# Side-chain swaps in a minibinder against a bacterial PIN domain protein

The surface this binder covers on its target, a bacterial PIN domain-containing protein, is built mostly from helices and loops. It offers nonpolar phenylalanine, valine and leucine side chains among polar and charged neighbors, and the 74-residue minibinder lays two helices across it. Every structure and binding outcome here is computed, and none has been checked by experiment.

Target sequence: MTRYLLDTNVVARFCNPSDVQHQLATNAVSYLLTQQDECFLTAQVLIEFWVVATRPVEVNGLGWTVEQVRNTIDQLIDRFPLVEESSQIFPNWLNLATTSKVKGKRIHDIRILAVMLAHEITHLLTFNPNDFTTAPSAAPEAIASNITIVHLQELATSELDKR

Starting binder: MTPEEKHQQMVLRDALDTVESLIEQARKASGAERKYLGYNIKTLMMIVEQKWGRLPEDSAIYYHRLKAEFEPLQ

The two are predicted to dock like this:
């Protein structure tokens, strides 16, 4: 039984049937659940989803109303467990940020890893593994070695090849 | 039946078999464990409904049995 965190880019596609990668996202989540794995949400992922969903379409958002996003978040937390904020997240984040030497807005990706460590979530499901490749290589080996980044497109391709 | 149709039948059967297994585990569980099993059951059932709109007859019977078995566990 493996514990997965759903990255924001997975949630966004999972929740939007009009996205060209919607089926890839639902297929990946279905596959993990049929393996009796667990899929988690964090407050940060939902906050980032809010930003993407309410952003205007002309700047790569979904253009959704506040009411549409709220209803979607209510549905998400009814179906996926939302992990609690923990007093360990900030110390984990500060240590990871320091040792990885990450700068700028990529620091938000480091916070995702810090939340995963605080809740013993070992796998991150994402469409964009490159956001995390440099952070693990610069982080303390003990912390980085406990987290696996799962590239959703590679997972979906592997399932098709098994036919 | 095409290879694609065979694959989709296998995926559907695996999803339904997983729901059955999770319901059996939920009957034996309590507290937080039962709640977390319920999340997975609800999500798989929603995905089955969305992905396969109309189920084959034997799968529809199976799905509706599982839905009825899950209802009192919520």
């Amino acid at each position: 039984m493996t514990r997965y965190l759903l990255d924001t880019n997975v949630v966004a596609r999972f929740c939007n049937p009009s996205d060209v990668q919607h089926q890839l996202a639902t297929n990946a989540v279905s596959y993990l659940l049929t393996q009796q794995d667990e899929c988690f949400l964090t407050a940060q992922v939902l906050i980032e989803f809010w930003v993407v969903a309410t952003r205007p379409v002309e700047v790569n958002g979904l253009g959704w109303t506040v009411e549409q996003v709220r209803n979607t978040i209510d549905q998400l937390i009814d179906r996926f467990p939302l992990v609690e904020e923990s007093s360990q997240i900030f110390p984990n984040w500060l240590n990871l940020a320091t040792t990885s030497k990450v700068k700028g807005k990529r620091i938000h990706d480091i916070r995702i890893l810090a939340v995963m460590l605080a809740h013993e979530i070992t796998h991150l499901l994402t469409f964009n593994p490159n956001d995390f490749t440099t952070a693990p290589s610069a982080a303390p080996e003990a912390i980085a070695s406990n987290i696996t980044i799962v590239h959703l497109q590679e997972l979906a391709t592997s399932e098709l090849d098994k036919r | 039946m095409t290879p694609e149709e065979k694959h989709q039948q296998m995926v559907l059967r695996d999803a339904l078999d997983t729901v059955e297994s999770l319901i059996e585990q939920a009957r034996k569980a309590s507290g937080a464990e039962r709640k977390y099993l319920g999340y997975n059951i609800k999500t798989l059932m929603m995905i089955v409904e969305q992905k396969w709109g109309r189920l084959p007859e034997d799968s529809a019977i199976y799905y509706h049995r599982l839905k009825a078995e899950f209802e009192p566990l919520q």

Each mutant is made from, and compared with, the incumbent, meaning the best design so far. Swaps always refer to binder residues.

1. Y36R replaces a helix 2 tyrosine that rests against target P81. The swap is predicted to improve binding greatly, and this mutant becomes the incumbent. The arginine lies against target M1 and E38, while binder H7 gains contacts with target E159 and L160, and binder K51 with target T26. A long, positive side chain probably suits the neighborhood of the acidic E38.

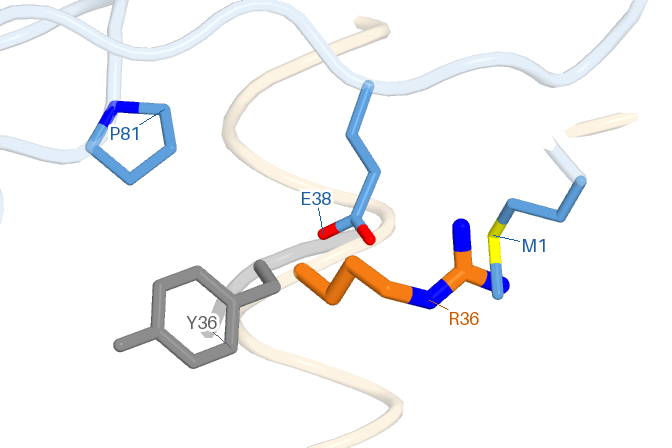
Y36R, with the old side chain in gray, the new one in orange, and target M1, E38 and P81 in blue. Each close-up shows one of several predicted models, with close polar atoms joined by dashes; the description keeps to bonds found in a majority of the models.

2. L44H changes a helix 2 leucine seated on target S30 and L33. The calculation strongly disfavors it, so leucine stays. Histidine only grazes those residues and target T34, and binder H7 and D14 lose contacts near the target's C-terminus. A flat, polar ring probably cannot reproduce leucine's close nonpolar fit.

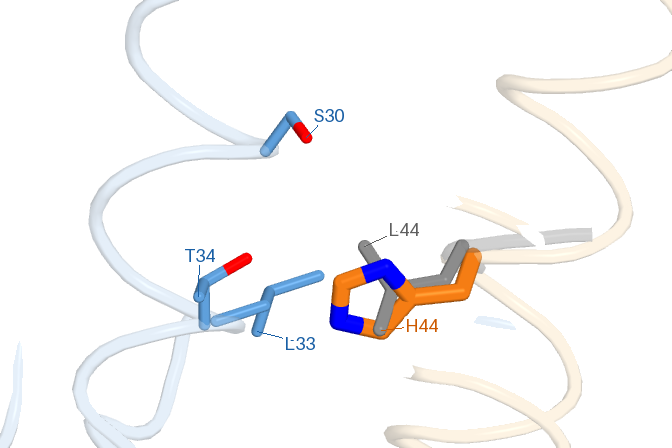
L44H beside target S30, L33 and T34.

3. Q50M alters a helix 2 glutamine in slight contact with target F14, H22 and T26. It is expected to help and is carried forward. Methionine settles against target F14, likely because its flexible, nonpolar chain covers an aromatic ring better than an amide does.

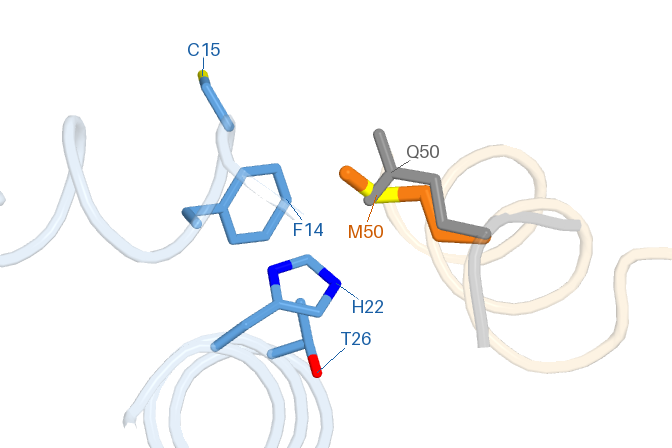
Q50M with target F14, C15, H22 and T26.

4. Q25T shortens a helix 1 glutamine that, in the incumbent, just brushes target Q36. The swap is predicted to impair binding and is dropped. Threonine makes no lasting contact. Binder L22 now meets target Q36, but binder H7, M10 and D14 lose contacts with target L160 or R163. Threonine branches close to the backbone and suits helices less well, so it may shift helix 1.

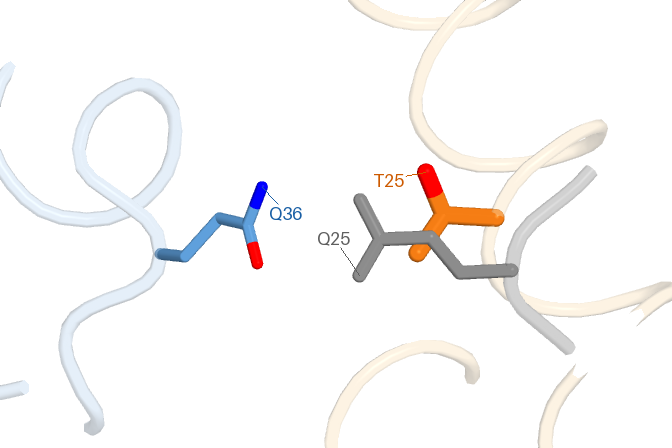
Q25T near target Q36.

5. K42Q replaces a helix 2 lysine that forms a salt bridge with target D78, hydrogen-bonds to its backbone and leans on target R79. This is expected to hurt badly, and the incumbent stands. Glutamine keeps only the backbone hydrogen bond, which suggests that the charge pair, perhaps with the packing, is what makes lysine valuable.

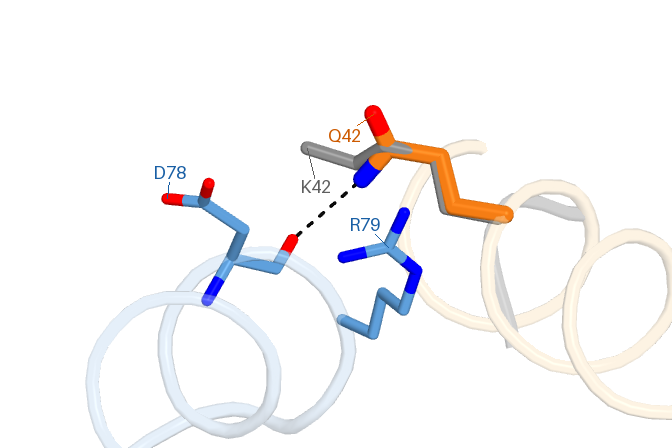
K42Q with target D78 and R79.

6. N40K+R54Y changes two helix 2 residues: the asparagine hydrogen-bonds to the backbone of target D37, while the arginine has no stable partner on the target. The calculation favors the pair, and both swaps enter the incumbent. Lysine merely skims target M1, L33 and Q36 through E38, and tyrosine grazes target Q23. On helix 1, binder Q8 gains a hydrogen bond to target N27, and the backbone of binder M10 gains one to target R163. The benefit may be indirect, and neither swap can be credited alone.

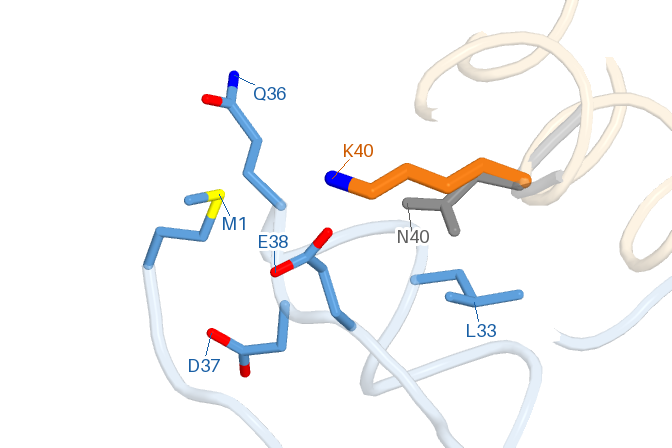
N40K among target M1, L33, Q36, D37 and E38.

7. E4N+R36K replaces a helix 1 glutamate that lightly touches target Q23, along with the arginine that now packs against target E38 and forms a salt bridge with it. Predicted binding is about the same, so neither swap is kept. Asparagine hydrogen-bonds to target Q23, and lysine rests on target E38 without the bridge. Either positive residue may serve at binder position 36, though the two swaps could also offset each other.

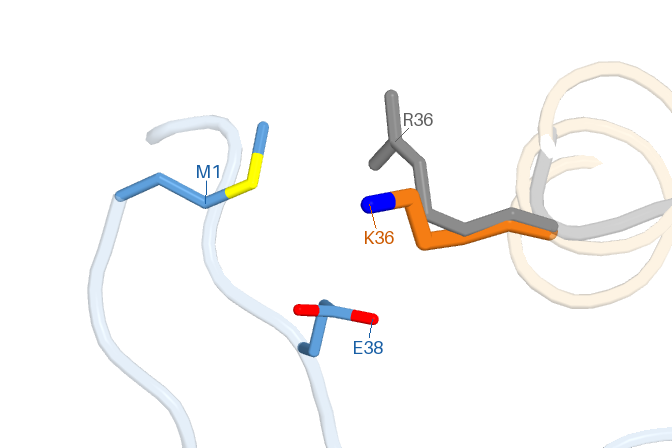
R36K beside target M1 and E38.

8. K40R exchanges the lysine lying loosely over target M1, L33 and Q36 through E38. The calculation shows no real preference, and lysine remains. Arginine packs against target L33, and binder M46 reaches target F80, but these added contacts apparently contribute little.

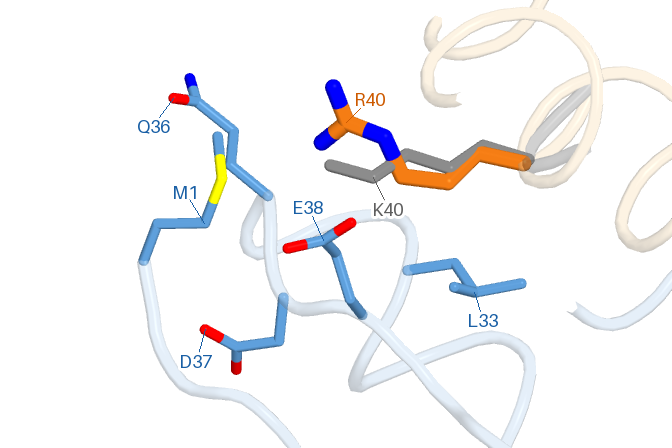
K40R with target M1, L33 and Q36 through E38.

9. L44Y puts tyrosine in place of the leucine that contacts target S30 and L33. It is predicted to impair binding severely and is discarded. No reliable placement of the binder emerges, so there are no new contacts to interpret. Taken with the histidine mutant, this suggests that the site has little room for a rigid ring.

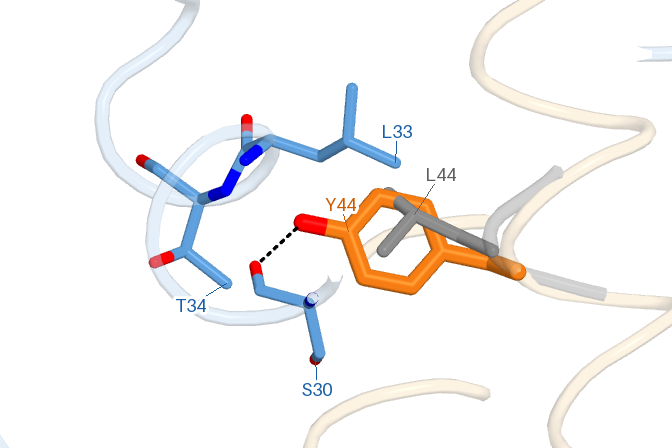
L44Y with target S30, L33 and T34.

10. H7R replaces a helix 1 histidine that hydrogen-bonds to target E159 and lies against both it and target L160. The swap is expected neither to help nor to hurt, and histidine is retained. Arginine only brushes target N27, and binder M10 loses its backbone hydrogen bond to target R163. These contacts with the target's C-terminal end may therefore carry little weight.

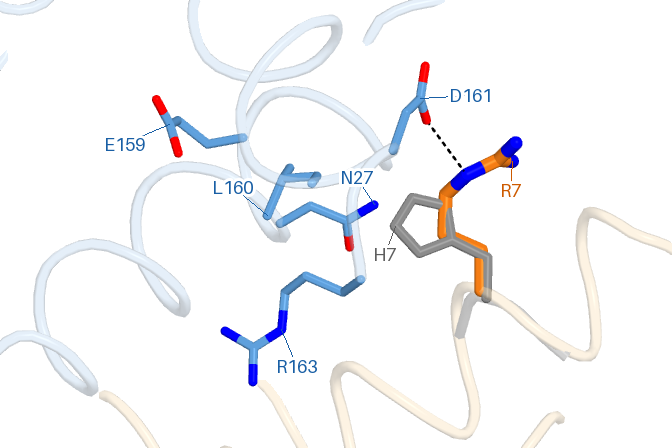
H7R with target N27, E159, L160 and R163.

11. H7F+M10A changes that same histidine, with its contacts to target E159 and L160, and a helix 1 methionine that meets target R163 through both side chain and backbone. Predicted binding hardly moves, leaving the incumbent in place. Phenylalanine packs against all three target residues without a hydrogen bond, while alanine keeps the backbone bond. A backbone bond needs no particular side chain, which may explain some of the tolerance.

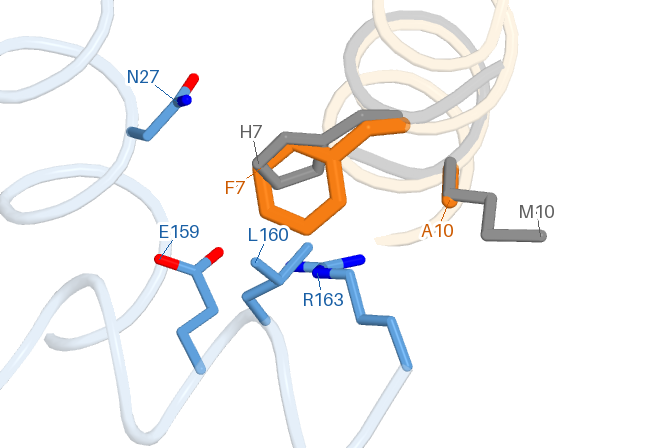
H7F+M10A near target N27, E159, L160 and R163.

12. K40L removes the charge from the side chain skimming target M1, L33 and Q36 through E38. The calculation rates it about level with the incumbent, and it is not adopted. Leucine makes only glancing contact with target L33, D37 and E38, with mixed gains and losses elsewhere. Positive charge seems unnecessary here.

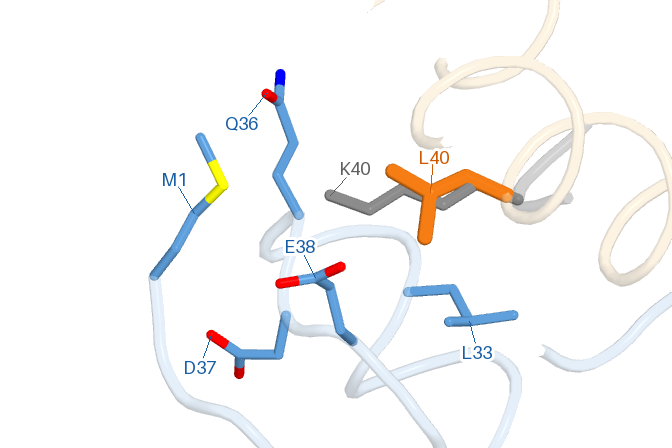
K40L among target M1, L33, Q36, D37 and E38.

13. K40M substitutes methionine for the same lysine, with its faint contacts around target D37. No appreciable change in binding is predicted, so lysine stays. Methionine rests on target L33 and Q36. Since lysine, arginine, leucine and methionine fare alike, closer packing at this position appears to earn little.

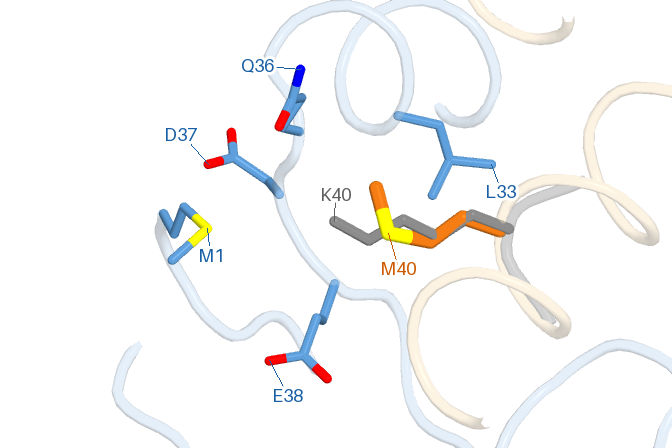
K40M beside target M1, L33 and Q36 through E38.

14. T18S trims a methyl group from a helix 1 threonine that sits against target T34. The expected effect is negligible, and threonine is kept. Serine holds the same contact, while binder K40 gains a hydrogen bond to the backbone of target D37. The methyl group looks dispensable.

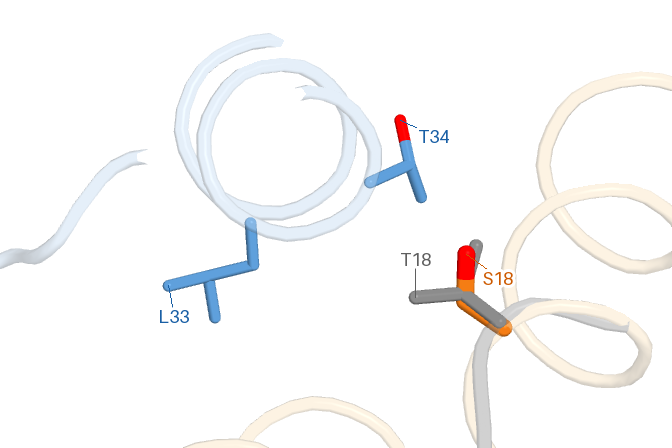
T18S with target L33 and T34.

15. D14E lengthens a helix 1 aspartate that forms a salt bridge with target R163. The calculation favors neither version, so the incumbent continues. Glutamate makes the same bridge, presumably because the flexible arginine accommodates the extra carbon.

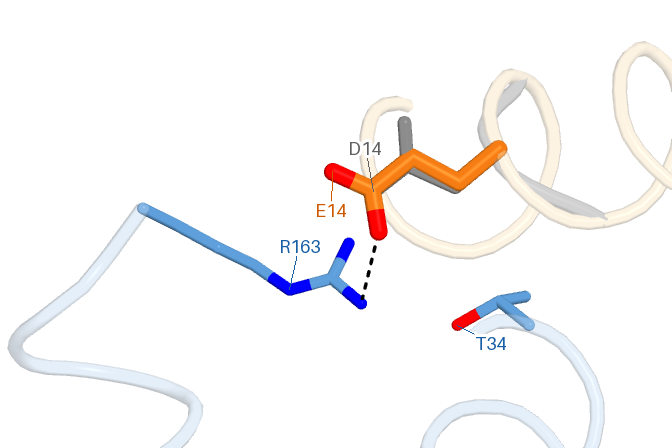
D14E near target T34 and R163.

16. M10D places an acid where methionine packs against target R163 and hydrogen-bonds to it through the backbone. Binding is predicted to stay much the same, and the swap is set aside. Aspartate still touches the arginine but loses the hydrogen bond and forms no salt bridge. Neighboring opposite charges evidently do not guarantee a gain.

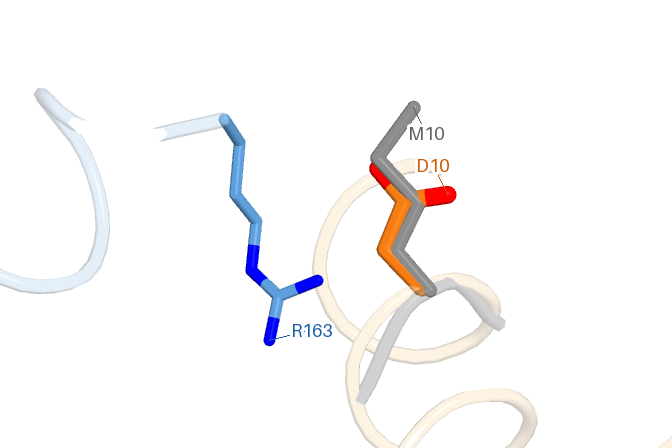
M10D beside target R163.

17. Q8N+M50H shortens the helix 1 glutamine that hydrogen-bonds to target N27 and replaces the methionine lying on target F14. Together they are expected to hurt, and neither is kept. Asparagine only just reaches target Q23 and N27, and histidine grazes target F14 and H22. Either loss could be responsible, although weaker cover of target F14 would fit the earlier preference for methionine over glutamine.

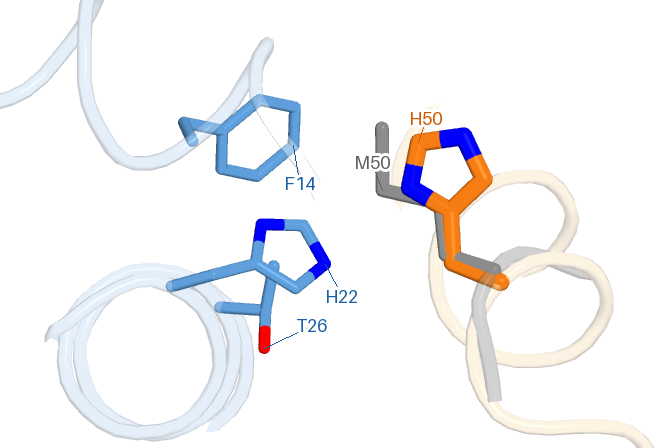
M50H with target F14, H22 and T26.

The best design overall is mutant 6, which carries Y36R+N40K+Q50M+R54Y. It is predicted to bind far better than the starting binder, and its interface is modelled with confidence.

Final binder: MTPEEKHQQMVLRDALDTVESLIEQARKASGAERKRLGYKIKTLMMIVEMKWGYLPEDSAIYYHRLKAEFEPLQ

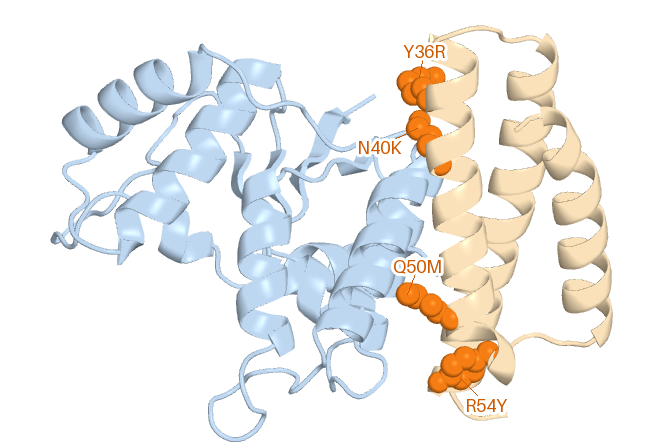
The final complex, with the target in pale blue, the binder in pale orange, and side chains that differ from the start as orange spheres.

The predictions favor an interface carried mainly by binder helix 2. They prefer leucine at position 44 against target S30 and L33, methionine at 50 on target F14, lysine at 42 paired with target D78, and a long, positive side chain at 36 beside target E38. Binder Y39, T43, M46 and I47 complete this face in the model, though none was varied.

Binder positions 7, 10, 14, 18 and 40 accept the alternatives tried with little predicted effect. What the calculations argue against is a polar or bulky ring at 44, loss of the charge at 42, threonine in place of glutamine at 25, and probably a polar side chain at 50.